The binder covers a mostly helical surface of the HTH-type transcriptional regulator SarZ from Enterobacterales, where aromatic rings and methionines lie among charged side chains. All structures and binding effects here are computational predictions, with no experimental measurements behind them.

Target sequence: MSNLKKTPDVDAEFHREEFPFYWIVNVYARYTQIMEVTLKKVQLDVSGFRVLMVTQQYGKASISQISEYAMVKMPTVTKIVGRLRDEGLVTTASSEQDARVTEVMLTAKGQQKVEEAYRLAGKVFEKGFKGMSVAQVEKMNLSLAKVLDNLNEI

Starting minibinder, 65 residues: DLRERLERAKRRYFGAMHRVFQIVSGAVESGQLSKLPRALKPAAEDLREAMREYERAEREVEAAE

Computed backbone of the complex, before any changes:
């Protein structure tokens, strides 16, 4: 009798807040979703932003450096750089040290675009961490790092 | 003035978080997690510095209020 309506208890157990990977996966997926929408507001996709981000950070970056630091595979970087150049966001030139190396630099328009993207994306992170102190974020990092360290010992 | 410093520190902190997020996400999407420590190092160092600056700015504003 008392157990006929216990289905919600089983469902509640599957939704327990004490299951860290439920939160890890959903937080990551939600940020990924929101970030794609946010960057679209400035006419960027995520991969395009990553190329601009690394290029800005290094001022002048080779295709291989962008691939390494943006974590985007080289053929994809080459395609994205071509598109960004057609949009007036970057320029390309052969390296003075090695003519086989293509170097990428932001234009003024590209610099402005990346700064606008940072501003919009930064607000997403600020909203996502609203009500959390730096100390709380640090405690979360330490807990996750311990789990990762344990996994790396396997 | 203190509020301006806090706002600048906040923008830097969350901007640095975004940079780290993008590098990590790229590694996941491209299957390159083993390369992540090297690729992330400059962004992680910047995030740590930005975190300290933001935390200091928060304390300064709290102390003045």
């Amino acid at each position: 009798m008392s157990n006929l309506k216990k289905t919600p208890d089983v469902d509640a157990e599957f939704h327990r807040e004490e299951f860290p990977f439920y939160w890890i996966v959903n937080v990551y997926a939600r940020y990924t979703q929101i970030m794609e929408v946010t960057l679209k507001k400035v006419q960027l996709d995520v991969s395009g932003f990553r190329v601009l981000m690394v290029t800005q950070q290094y001022g002048k970056a080779s295709i291989s450096q962008i691939s390494e630091y943006a974590m985007v595979k080289m053929p994809t970087v080459t395609k994205i750089v071509g598109r960004l150049r057609d949009e007036g966001l970057v320029t390309t030139a052969s390296s003075e040290q090695d003519a086989r190396v293509t170097e990428v630099m932001l234009t003024a328009k590209g610099q402005q675009k990346v700064e606008e993207a940072y501003r919009l994306a930064g607000k997403v992170f600020e909203k996502g961490f609203k009500g959390m102190s730096v100390a709380q974020v640090e405690k979360m990092n330490l807990s996750l790092a311990k789990v990762l360290d344990n996994l790396n010992e396997i | 003035d203190l509020r301006e410093r806090l706002e600048r520190a906040k923008r830097r902190y969350f901007g640095a978080m975004h940079r780290v997020f993008q590098i990590v996400s790229g590694a996941v999407e491209s299957g390159q997690l083993s390369k992540l420590p090297r690729a992330l190092k400059p962004a992680a160092e910047d995030l740590r510095e930005a975190m300290r600056e933001y935390e200091r700015a928060e304390r300064e504003v709290e102390a003045a209020e």

The binder's first helix supplies most of the contacts, with the rest coming from a loop and the second helix. Each variant is built on the parent sequence, meaning the best design so far, and is compared with it.

Do A27I and R38V render the binder less effective at binding the target?

Prediction: Yes, less effective. In the parent, A27 on the first helix rests against target M71, and R38 on the second forms a salt bridge with target E68. Valine cannot supply that charge, and isoleucine needs more room than alanine. Either could matter, but the variant has no reliable modelled pose to check.

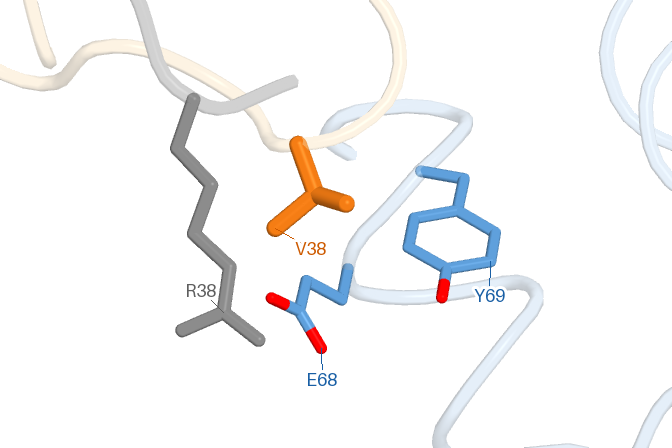
R38V near target E68 and Y69, with the old side chain gray, the new one orange and target residues blue. Dashes in these pictures mark polar contacts in a single prediction; a bond that most other predictions lack is treated as absent in the text.

Can I order F14V with A27L without worrying about losing binding?

Prediction: No, binding likely drops sharply. The ring of F14, on the binder's first helix, lies across target G122, F125, E126 and F129. Valine is probably too short to cover that patch, while leucine adds bulk beside target M71. The variant's placement is uncertain, so both explanations are inferences.

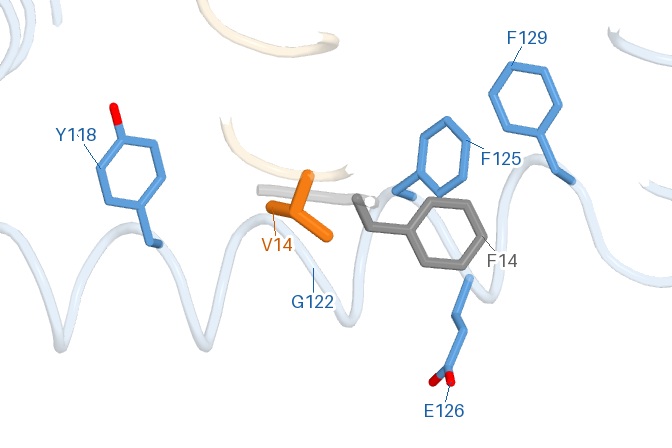
F14V beside target G122, F125, E126 and F129.

True or false: the G15D, Q22A, S30D variant binds less tightly than the parent sequence does.

Prediction: True, much less tightly. Binder Q22 normally touches target F49 and M53 and hydrogen-bonds to R50, while binder S30 bonds to the backbone of target M71. No dependable pose emerges, but removing the glutamine amide and adding negative charges near target Y118 and M71 could each be costly.

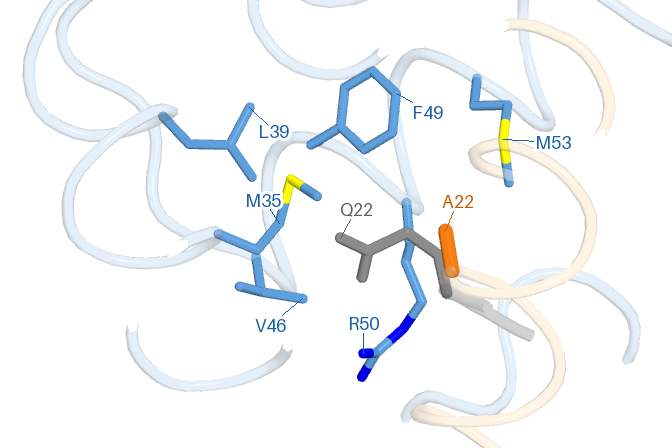
Q22A among target F49, R50 and M53.

Do Q22E and G26M make the binder less effective?

Prediction: No, more effective, and both mutations carry forward. On the first helix, E22 stays against target F49 and M53 and replaces hydrogen bonding to R50 with a salt bridge. M26 settles against target R50 and A70, which glycine only grazed. Together they seem to outweigh the loss of binder R38's bridge to target E68 and binder A39's contact with target Y69.

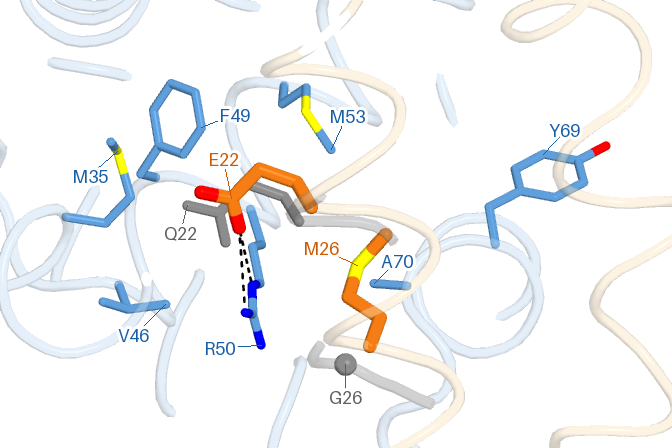
Q22E and G26M with target F49, R50, M53 and A70.

Can I order G15I with H18F and expect to keep binding?

Prediction: Yes, binding should improve, so this becomes the parent sequence. I15 gives the first helix a side chain to lay against target Y118. F18 keeps the histidine's contacts with target F49, Y118, A121 and F125 and also reaches M35. A nonpolar ring plausibly suits this hydrophobic pocket better, although neither mutation is tested alone.

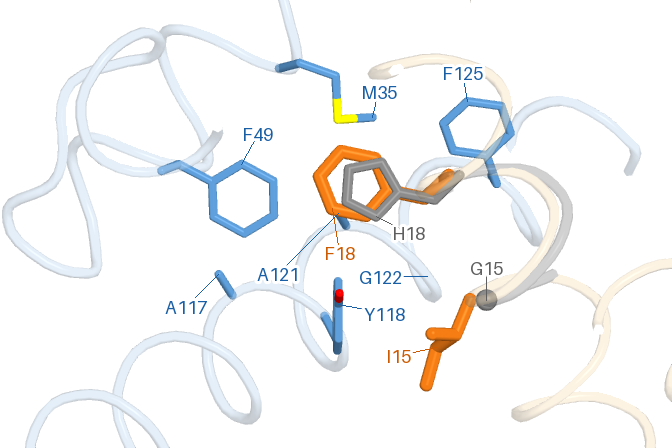
H18F and G15I with target M35, F49, Y118, A121 and F125.

True or false: the F14Y, R19K, M51A variant binds less tightly than its parent.

Prediction: False; it binds more tightly, and all three mutations stay. Y14 covers the same target patch as phenylalanine. K19 still meets target Y118 but gives up arginine's contact with M53 and hydrogen bond to Q57. On the second helix, A51 merely brushes target V134, whereas methionine lay against V134 and E138. These contacts do not explain the gain.

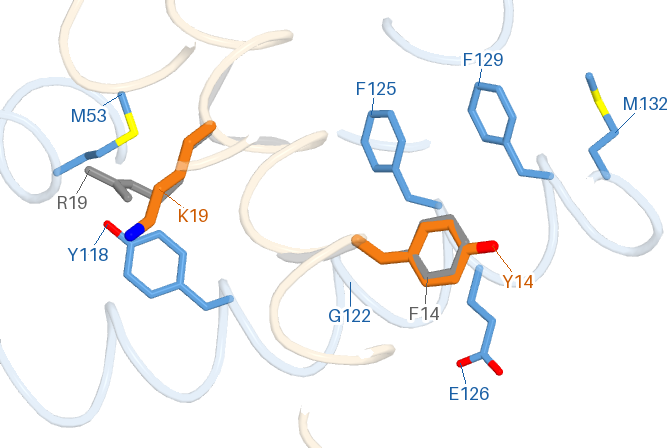
F14Y and R19K near target M53, Y118, F125 and F129.

Do M17V, K19L and S25T leave the binder less able to bind?

Prediction: Yes, far less able. Binder M17 spans target F125 and F129, but the shorter valine reaches only F125. L19 adds contact with target M53, and T25 touches target Y28 but moves its hydrogen bond from Y28 to R50. Lost packing may contribute, as may placing two beta-branched residues, which tend to disfavor helices, in the first helix.

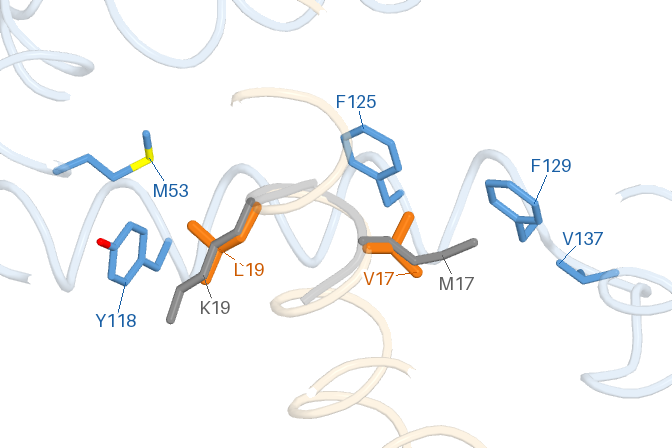
M17V and K19L with target M53, Y118, F125 and F129.

Can I order Y14A, I15M and F18Y together without risking binding?

Prediction: No, expect a large drop. A14 no longer reaches target F129, and binder K10 loses its salt bridge to target E126. M15 and Y18 keep their predecessors' partners, although Y18 brings a hydroxyl into hydrophobic surroundings. The missing ring at 14 and the added polarity at 18 are both plausible causes.

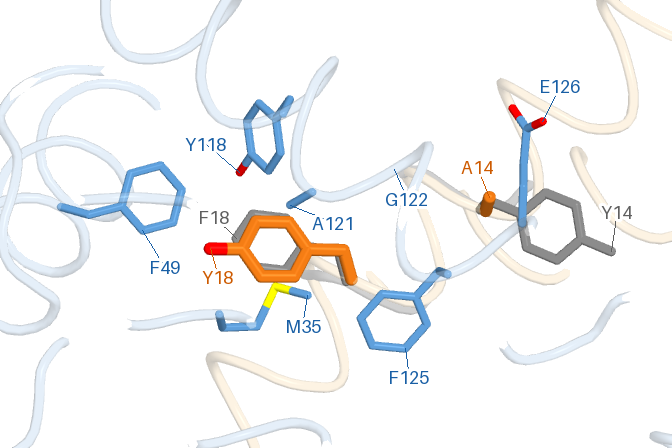
F18Y and Y14A with target M35, F49, F125 and E126.

True or false: the Y14I, V28I, Q32W variant holds the target less tightly than the parent sequence.

Prediction: True, by a wide margin. The ring at binder position 14 disappears, while larger side chains replace V28, which skims target Y28, and the loop residue Q32, which leans on target M71. Without a trustworthy pose the cause stays open, but the result fits the earlier losses of that ring.

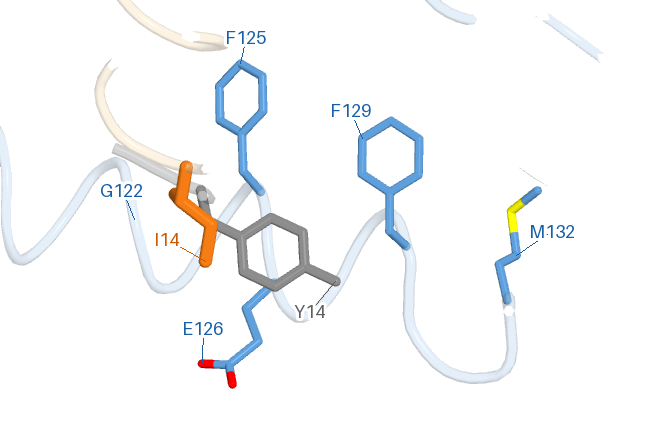
Y14I beside target G122, F125, E126 and F129.

Do K10Q, S25T and A51V render the binder less effective?

Prediction: Yes, less effective. Neutral Q10 loses the salt bridge to target E126 and finds no lasting partner. T25 touches target Y28 without serine's hydrogen bond, and V51 hardly reaches target V134. Binder Y14 also slips off target F129. The missing polar links are a reasonable, though unisolated, explanation.

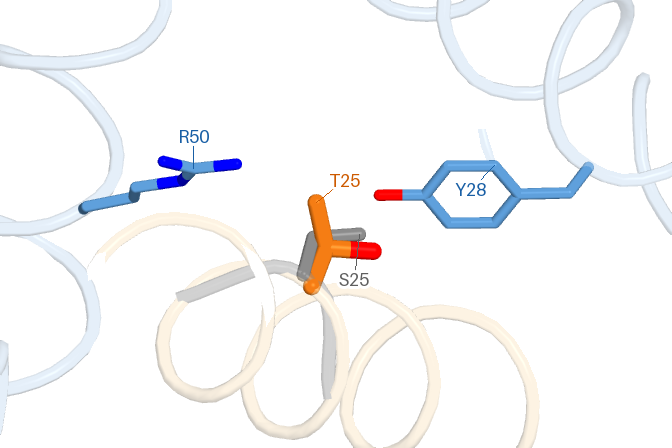
S25T near target Y28 and R50.

Can I order R11E, I23V and A43Y without worrying about weaker binding?

Prediction: Yes, binding should improve, and all three join the parent sequence. A43 on the second helix has no stable partner, whereas tyrosine reaches target M53 and Q57. E11 only grazes target R119, as V23 does target M53 and M71. Elsewhere, binder K19 gains contact with target M53, and binder R38 hydrogen-bonds to target Y69. The broader interface may explain the improvement.

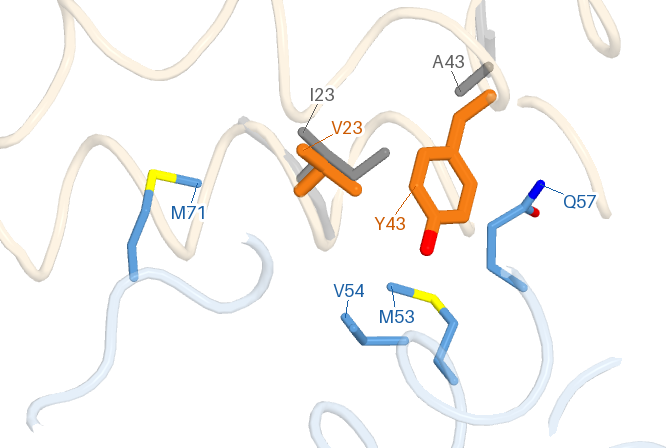
A43Y and I23V with target M53, V54, Q57 and M71.

True or false: the M17R, F18Y variant binds less tightly than the parent sequence does.

Prediction: True, it binds less tightly. Both new side chains keep the old partners, so contacts alone give no reason. Chemistry suggests one: R17 brings a charge beside target F125 and F129, and Y18 carries a hydroxyl into the pocket lined by target M35 and F49. Shielding polar groups from water is costly unless they find new partners.

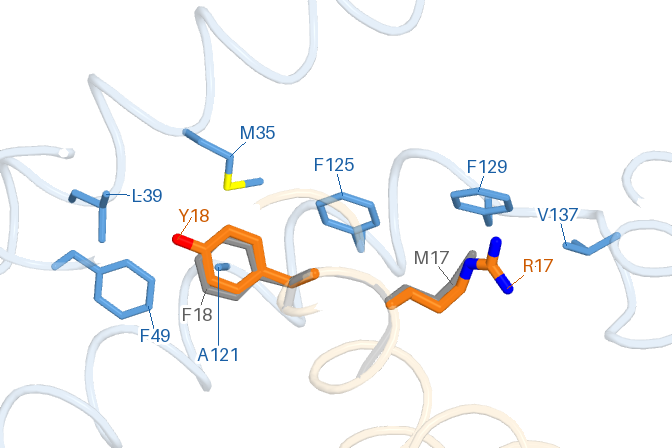
F18Y and M17R among target M35, F49, F125 and F129.

Do Y14K and M26E make the binder less effective against SarZ?

Prediction: Yes, far less effective. Each forms a salt bridge, K14 with target E126 and E26 with target R50. However, position 14 lets go of target F125 and F129, and position 26 trades target A70 for M71. Binder K10 loses its own bridge, and binder S25 its hydrogen bond. New charge pairs with already partnered residues apparently cannot repay those losses.

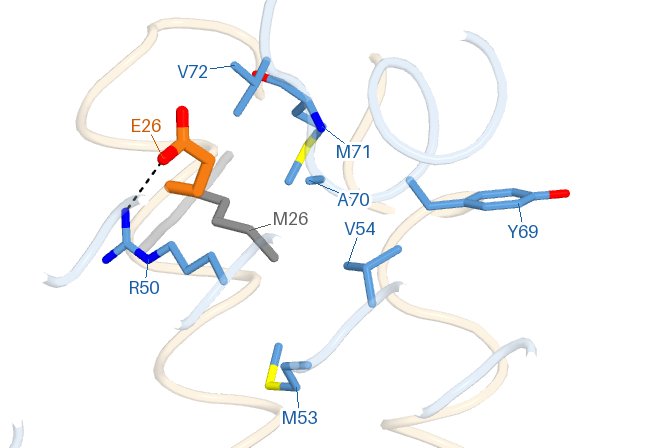
M26E near target R50, A70 and M71.

Can I order Y13E with E29L and count on keeping binding?

Prediction: No, binding likely falls steeply. On the first helix, Y13 rests on target V134, a contact that glutamate does not maintain. L29 cannot form the salt bridge to target R50 and scarcely meets the target at all. Binder K10 also parts from target E126. Weakening both ends of the helix's contact strip at once may explain the size of the drop.

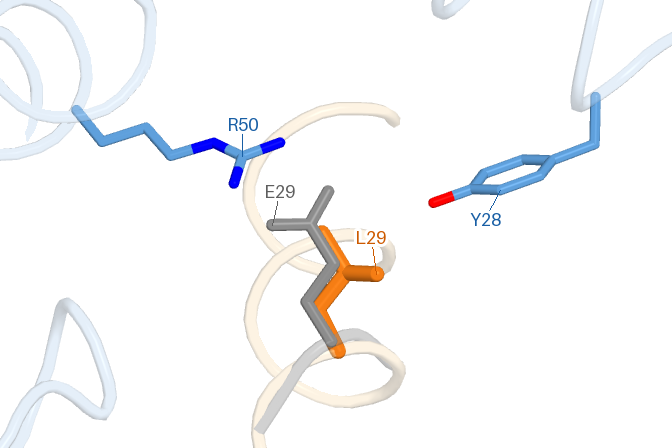
E29L beside target Y28 and R50.

True or false: the F18I, F21W variant binds more weakly than its parent.

Prediction: True, it binds more weakly. I18 picks up target G122 but loses M35 and Y118. One helical turn away, W21 keeps target Y28, Y31 and F125 but loses T32 and M35, despite its larger ring. Neither position now touches target M35, suggesting that the two phenylalanines fit this surface better.

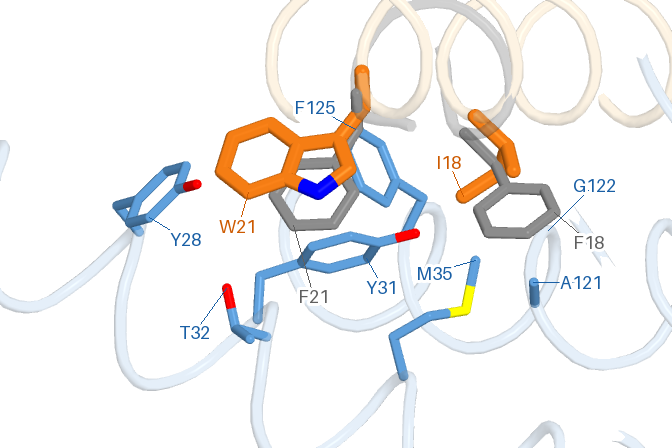
F18I and F21W with target Y28, Y31, T32, M35 and F125.

Do I15M and K19F reduce the binder's ability to bind?

Prediction: Yes, they reduce it. M15 still lies against target Y118, and F19 meets target M53 and Y118 just as lysine does. Binder M17 and V28 even gain contacts, with target V137 and Y28 respectively, so the contacts leave this decline unexplained.

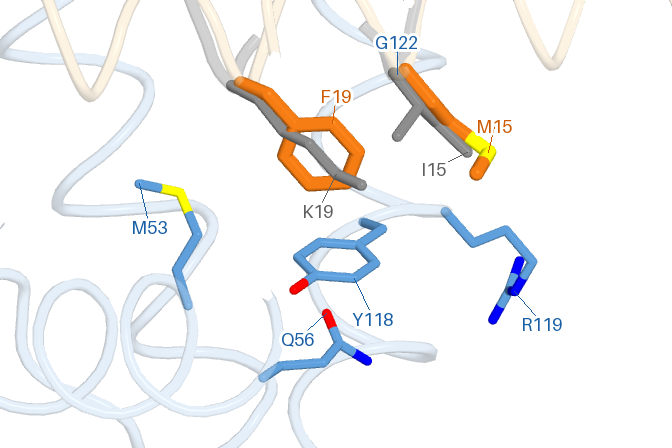
K19F and I15M near target M53, Q56 and Y118.

The best design overall carries Q22E, G26M, G15I, H18F, F14Y, R19K, M51A, R11E, I23V and A43Y. It is predicted to bind far better than the starting design, with a confidently modelled interface.

Final sequence: DLRERLERAKERYYIAMFKVFEVVSMAVESGQLSKLPRALKPYAEDLREAAREYERAEREVEAAE

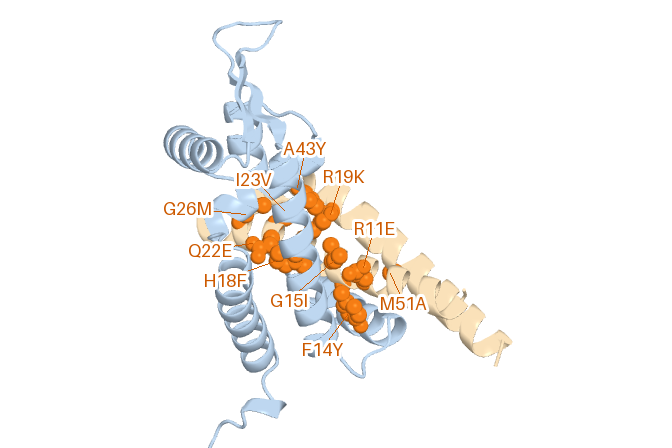
The final complex, with the target pale blue, the binder pale orange and side chains that differ from the start as orange spheres.

The predictions favor a binder whose first helix presents an aromatic, hydrophobic face, although grouped mutations make each positional preference an inference. That face has tyrosine or phenylalanine at 14 and methionine at 17 over target F125 and F129, plus phenylalanines at 18 and 21 around target M35 and F125. Further packing comes from binder Y13 on target V134, I15 on target Y118, M26 on target R50 and A70, and the second helix's Y43 on target M53 and Q57.

Around this core, the favored designs match polar groups: glutamates at binder 22 and 29 for target R50, lysine at 10 for target E126, and serine at 25 for target Y28. The predictions argue against removing the ring at 14, shortening or charging 17, adding a hydroxyl at 18, using threonine at 25, or trading hydrophobic packing for extra salt bridges.